# Designing a minibinder for a Hyphomicrobiales baseplate assembly protein

The target is a baseplate assembly protein from Hyphomicrobiales.

Target sequence: MAYLVNRIAEIERRARNRKRTGTVKEVDNAKGLARVLFAKPNGRDYLSPWLPWKEIASGGIKSHIPPTVGEQVDVVSESGDITDAVIDMSTPSTSNPRPHNGPEAVITKGGSRITIGDGSVEIIADVTIRGSLDVVGGSVTHNGKNIGDTHEHAGVIPGGGTSGPPV

Starting binder sequence: SHMTLKERVLQFMQEHPEELGLTDDPEENQRNVLRALRANGFDEVLGFMFQEQDERYFYYAMEDPDGDGNFYKLDKKTFVFLDD

Predicted complex (target, then binder):
Amino acid sequence: MAYLVNRIAEIERRARNRKRTGTVKEVDNAKGLARVLFAKPNGRDYLSPWLPWKEIASGGIKSHIPPTVGEQVDVVSESGDITDAVIDMSTPSTSNPRPHNGPEAVITKGGSRITIGDGSVEIIADVTIRGSLDVVGGSVTHNGKNIGDTHEHAGVIPGGGTSGPPV
Amino acid sequence: SHMTLKERVLQFMQEHPEELGLTDDPEENQRNVLRALRANGFDEVLGFMFQEQDERYFYYAMEDPDGDGNFYKLDKKTFVFLDD
């Protein structure tokens, strides 16, 4: 009886330890590995091994959204053994709160921000487009001025010609 | 008779160094020591992890069943574990 009860307690303890929470301490972006700070017993850092982190997708669609130092993450292990663990989803913390209080989807990096609302996308950043831009419908404006397909110039006399192409 | 897990693991490593498979590679040592601990009645140890080194020591943390780190150091010349 005591042996069996002790075995059950050990199994339950290991199952509880399949998930650990910590903060990212070091990141190696070239190798796709990071170390997680679990605790500071007596002021000393207790760190995970170098562990991979999960991405949203890693097949025909791939992502690269690395954790950063100070980010709170979960570390998960099927066995409860840290050496086979991976870094899982981040949870916002007091030091790294959510970037938004509404229902919109928001992604930020420093001062750059993308917000997806119902029927709109807002980009606060400099934007480089490599390739073509095709705008169908609506308008194209710069500081309130129409620069789209219906824009006009005052004080011109209509003629049969067209302007030359861009240089 | 009333020893902590940290103390019992240290005692085992000091008394049975031949079972540990220690090498000059600190990351190989973390695997070898954990294997030896599990083979010798320390199943509840969740991990044995290299932390850092200096000129004289490799530093390790043993993770206990509560997820706490317990520190040791391995003398690179004698291959003797010490409490840290």

All structures and effects on binding here are computed from a model of the interface, not measured.

## The first strand and a loop

Problem: Binder Leu46, in the first strand, rests against target Asn17. How does Leu46Gly compare with the starting design, the first reference?

Solution: Predicted binding is improved, and this candidate becomes the reference. The Gly46 backbone hydrogen-bonds to target Arg20. Removing the side chain probably lets the main chain approach the target.

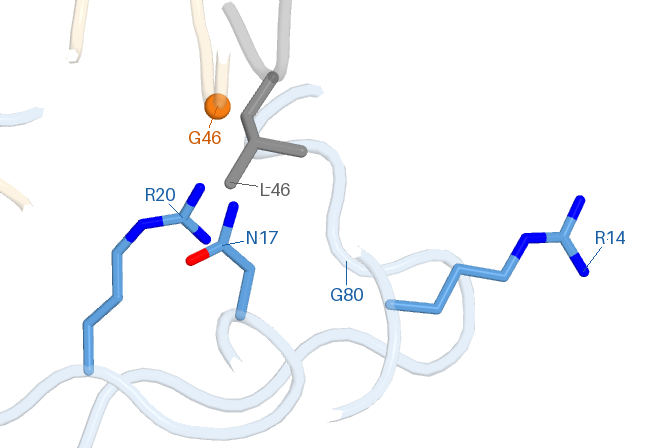
Leu46Gly near target Asn17 and Arg20, with the old side chain gray, the new residue orange and target residues blue. Here and below, any dashes link polar atoms that lie close in one sampled model; the discussion ignores those that don't recur across predictions.

Problem: Binder loop residue Pro65 has no consistent target contact in the reference. What does Pro65Tyr do?

Solution: The calculation disfavors it. Tyr65 lies against target Ala9 and hydrogen-bonds to target Glu12 and, through its backbone, Arg16. However, binder Gly46 loses its bond to target Arg20, and binder Asp43 nears the like charge of target Glu10, which may outweigh the gains.

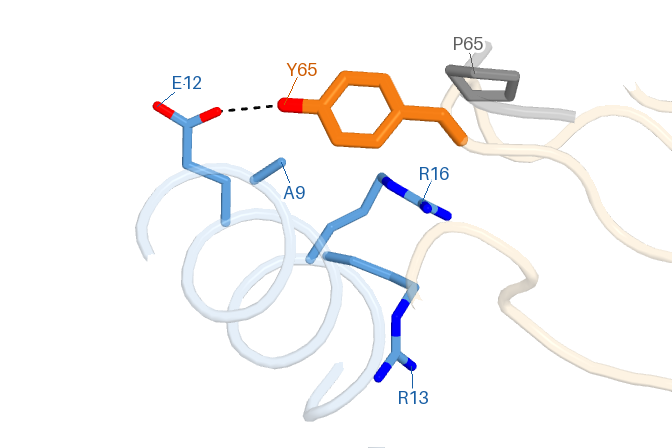
Pro65Tyr with target Ala9, Glu12 and Arg16.

## The second helix and the loops

Problem: Binder Gln30, in the second helix, grazes target Pro49. How does Gln30Val fare?

Solution: It comes out far behind in the prediction. Val30 brushes target Thr83, and the bond from binder Gly46 to target Arg20 disappears. These contacts hardly explain so large an effect, though valine's low helix propensity may contribute.

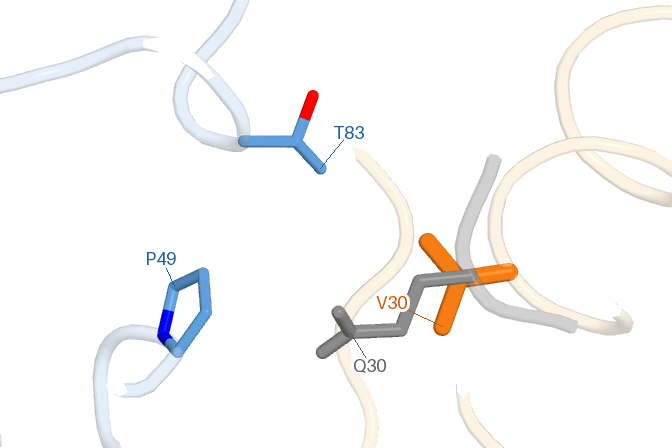
Gln30Val with target Pro49 and Thr83.

Problem: Binder Arg31 leans from that helix onto target Thr83, while binder loop residue Asp43 just reaches target Arg13. What follows from Arg31Thr+Asp43Trp?

Solution: Predicted binding is greatly reduced. Trp43 meets target Asn6 and Ala9, hydrogen-bonding to the former, but Thr31 has no lasting contact. Binder Gly46 and Phe71 also lose contacts with target Arg20 and Tyr46, respectively. Either change could be responsible.

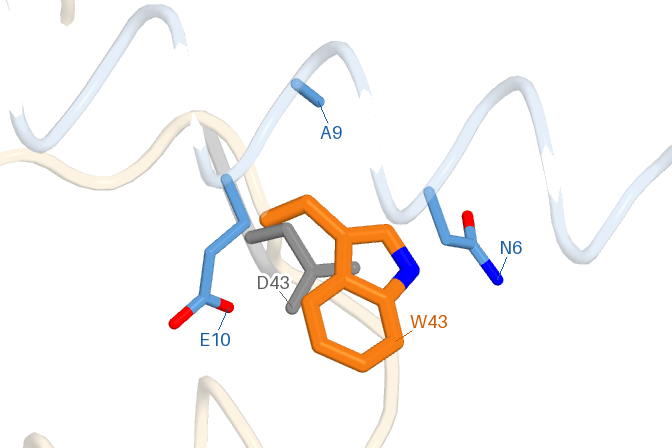
Asp43Trp with target Asn6, Ala9 and Glu10.

Problem: In the binder's loops, Asp43 skims target Arg13 and Pro65 lacks a regular partner. What about Asp43Leu+Pro65Glu?

Solution: The pair is predicted to improve binding and joins the reference. Leu43 sits against target Asn6, and the backbones of Leu43 and Glu65 hydrogen-bond to target Arg13 and Arg16, respectively. Target Arg16 also gains a bond to the binder's Glu44 backbone and a salt bridge with binder Glu63. Binder Gly46 trades target Arg20 for a main-chain bond with target Ile82, while binder Arg38 loses its salt bridge to target Asp81. Together, the changes seem to seat the loops better along the target's arginine-rich helix.

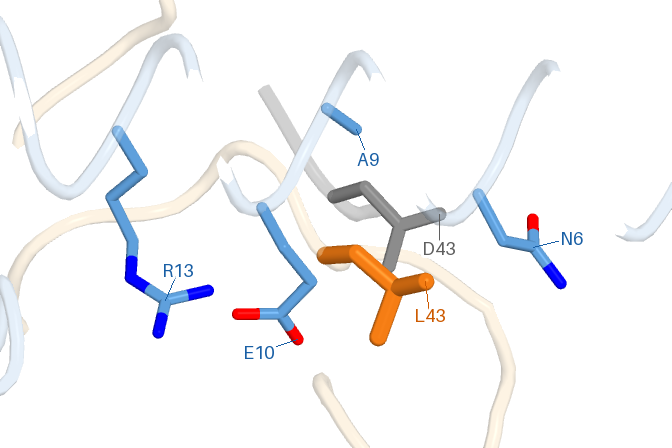
Asp43Leu with target Asn6, Glu10 and Arg13.

## The sheet and adjoining loops

Problem: The binder's Glu44 backbone bonds to target Arg16, and binder Phe71, in the third strand, nestles among target Pro41, Arg44 and Tyr46. What is expected of Glu44Ile+Phe71Glu?

Solution: It is expected to reduce affinity sharply, and the model cannot place the binder reliably. Exchanging a well-packed ring for a carboxylate is a plausible cause, although Ile44 may contribute.

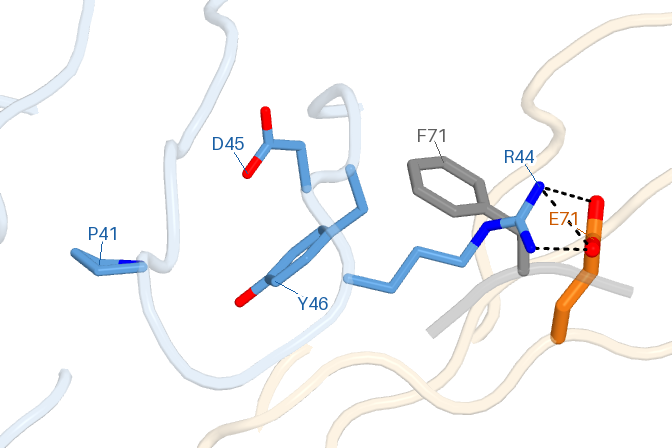
Phe71Glu with target Pro41, Arg44 and Tyr46.

Problem: Binder Gly46 pairs with the backbone of target Ile82, and binder Phe71 contacts target Pro41, Arg44 and Tyr46. How does Gly46Phe+Phe71Ala compare?

Solution: The calculation strongly disfavors it and yields no trustworthy bound arrangement. A ring at position 46 may obstruct the backbone pairing, while alanine may leave a gap at 71.

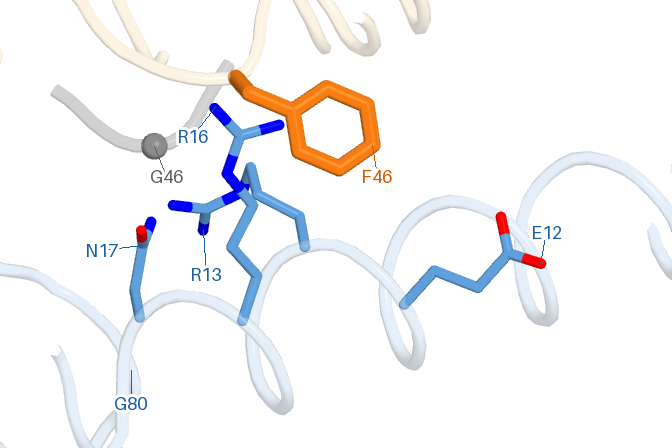
Gly46Phe with target Arg13, Arg16 and Asn17.

Problem: Binder Leu43 touches target Asn6 and Arg13, and binder Gly46 bonds to target Ile82. Where does Leu43Asp+Gly46Asn land?

Solution: It falls far behind in the prediction. Asp43 forms a salt bridge with target Arg13, and Asn46 hydrogen-bonds to target Arg16, Asn17 and Arg20 instead of Ile82. Target Arg16 loses bonds to binder Glu44 and Glu63, as target Arg35 does to binder Phe50. The new polar contacts apparently displace a better network.

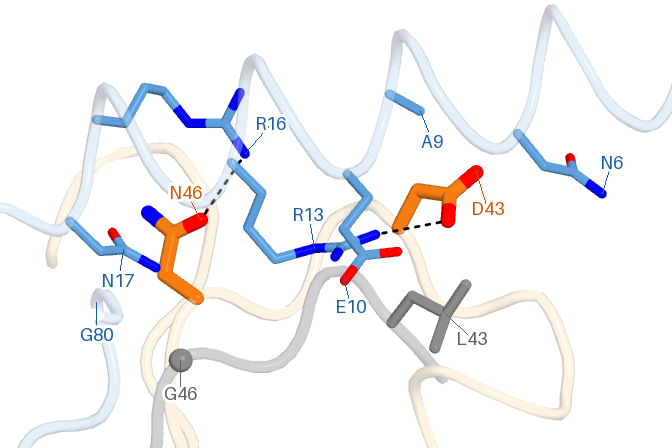
Leu43Asp+Gly46Asn with target Asn6, Arg13, Arg16 and Asn17.

Problem: In the second strand, binder Glu63 forms salt bridges with target Arg16 and Arg20 and contacts target Asn17, Tyr46 and Ile82. The binder's Asp64 backbone also bonds to that Arg16. What does Glu63Leu+Asp64Gly do?

Solution: Predicted binding drops steeply. The binder shifts, Leu63 keeps only target Tyr46, and Gly64 has no stable contact. Several backbone bonds to the two arginines vanish. Lost charge pairing is a likely cause, and glycine may also loosen the strand.

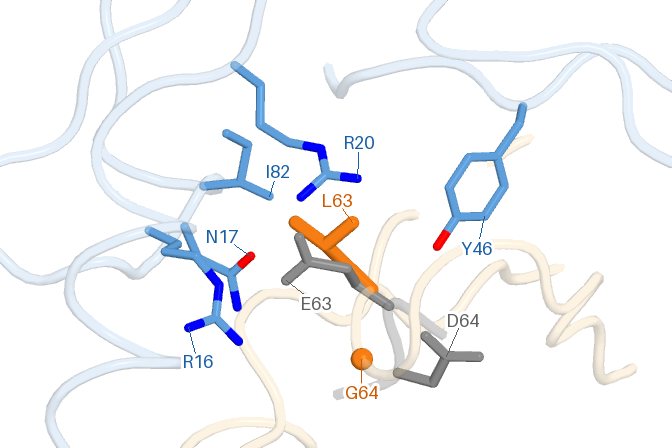
Glu63Leu+Asp64Gly with target Arg16, Arg20 and Tyr46.

Problem: Along the first strand, binder Gly46 bonds to target Ile82, and binder Met49 lies against target Tyr46, Pro49 and Ile82. How does Gly46Asn+Met49Trp fare?

Solution: It is predicted to impair binding severely. Trp49 keeps methionine's partners and adds target Leu47 and Ser48, but Asn46 engages target Arg13 and Asn17 in place of Ile82. Losing glycine again looks costly, though tryptophan's own effect is unknown.

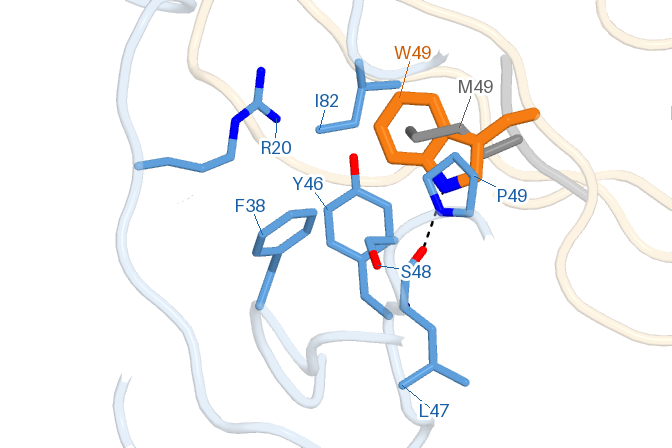
Met49Trp with target Tyr46, Leu47, Ser48, Pro49 and Ile82.

Problem: Binder Leu43 contacts target Asn6 and Arg13. Binder Gln51, in the first strand, touches target Leu47 and hydrogen-bonds to its backbone, while its own backbone bonds to target Arg35. What about Leu43Asp+Gln51Leu?

Solution: The pair is heavily disfavored by the calculation. Asp43 retains leucine's contacts, and Leu51 retains all but the hydrogen bond to target Leu47. That bond may matter, as may the return of charge at position 43.

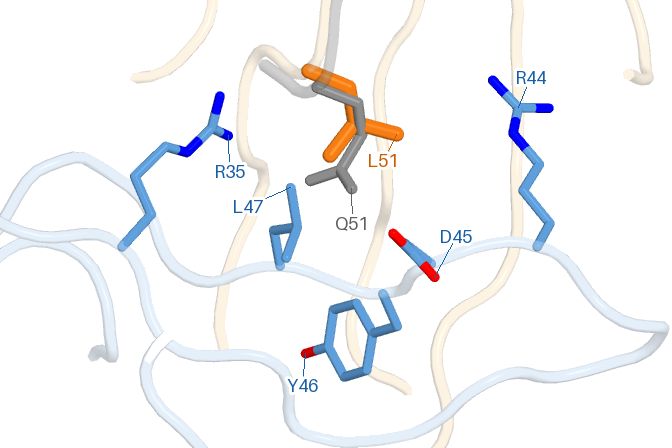
Gln51Leu with target Arg35 and Leu47.

Problem: Binder Glu63 bridges target Arg16 and Arg20, while binder Asp68, in the third strand, grazes target Tyr46. What follows from Glu63Asp+Asp68Asn?

Solution: This candidate comes out ahead in the prediction and becomes the reference. Asp63 keeps glutamate's contacts and adds a hydrogen bond to target Tyr46, which Asn68 still only brushes. Target Asp81 gains packing from binder Leu34 and regains its salt bridge with binder Arg38. The shorter acid may fit more snugly, but neither change is tested alone.

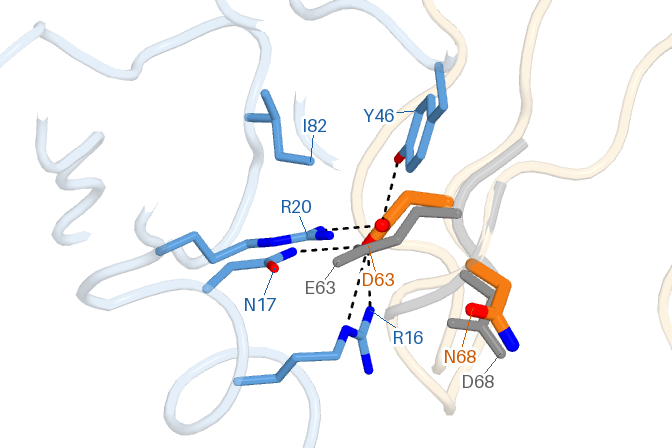
Glu63Asp+Asp68Asn with target Arg16, Arg20 and Tyr46.

Problem: Binder Ala61, in the second strand, sits against target Tyr46. What is the effect of Ala61Met?

Solution: Affinity is expected to fall greatly, and no dependable binding mode emerges. The space beside the tyrosine probably fits a methyl group but not a long side chain.

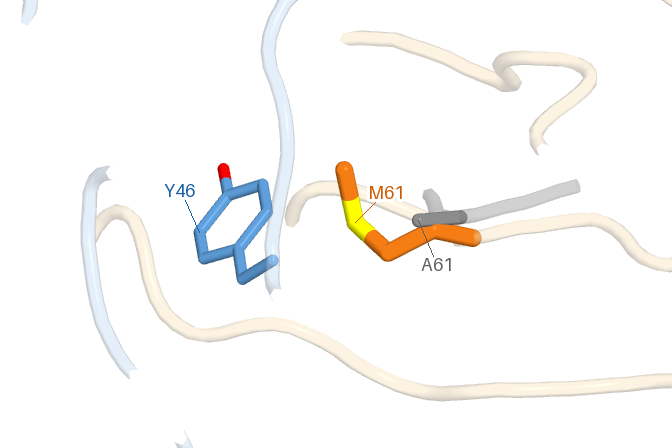
Ala61Met with target Tyr46.

## The rim of the interface

Problem: Binder Glu27, in the second helix, makes glancing contact with target Trp50. How does Glu27Ile compare?

Solution: Predicted binding is much reduced, even though Ile27 settles against target Leu33 and Trp50. The contacts do not explain this result.

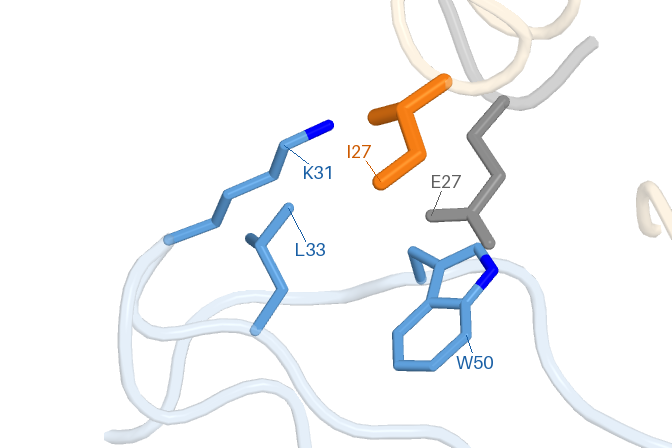
Glu27Ile with target Leu33 and Trp50, the old binder overlaid on the new pose.

Problem: The binder's Glu44 backbone bonds to target Arg16, and binder Gln51 engages target Arg35 and Leu47. What does Glu44Tyr+Gln51Ser do?

Solution: The calculation puts it far behind. Tyr44 keeps the backbone bond and adds target Ala9 and Glu12, while Ser51 bonds to target Arg35 but loses Leu47. Binder Gly46 and Phe50 lose their bonds to target Ile82 and Arg35, respectively, suggesting a less well seated first strand.

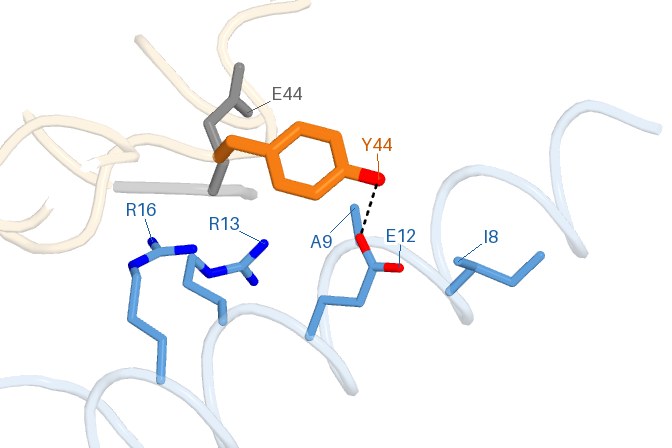
Glu44Tyr with target Ala9, Glu12 and Arg16.

## The whole interface

The best design carries Asp43Leu+Leu46Gly+Glu63Asp+Pro65Glu+Asp68Asn. Its modelled interface is confident, and its predicted binding is greatly improved over the start.

Final binder sequence: SHMTLKERVLQFMQEHPEELGLTDDPEENQRNVLRALRANGFLEVGGFMFQEQDERYFYYAMDDEDGNGNFYKLDKKTFVFLDD

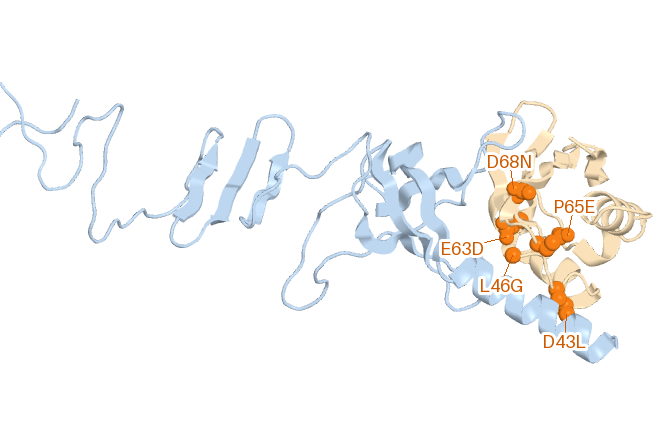
The final complex, with the target pale blue, the binder pale orange and side chains that differ from the start as orange spheres.

The predictions favor a binder whose backbone can approach the target closely. Glycine at binder position 46, the only change favored on its own, ends up paired with target Ile82, while the binder backbone at 43, 44, 50, 51, 64, 65 and 67 bonds to target arginines. An acid at binder position 63 suits target Arg16 and Arg20. In the binder, Asp63 is favored together with Asn68, and Leu43 together with Glu65.

Around target Tyr46, the favored designs keep the binder's flexible, nonpolar Met49, small Ala61 and aromatic Phe71. Binder Gln51 offers an amide to the backbone of target Leu47, and binder Arg38 and Asp84 pair with target Asp81 and Arg44, respectively.

The predictions argue against bulk at binder position 61, tyrosine at 65 and beta-branched residues at helix positions 27 and 30. Paired changes also suggest avoiding a side chain at 46 or the loss of the amide at 51, the acid at 63 or the ring at 71. Extra side-chain contacts are generally disfavored when they come at the expense of the backbone hydrogen bonds.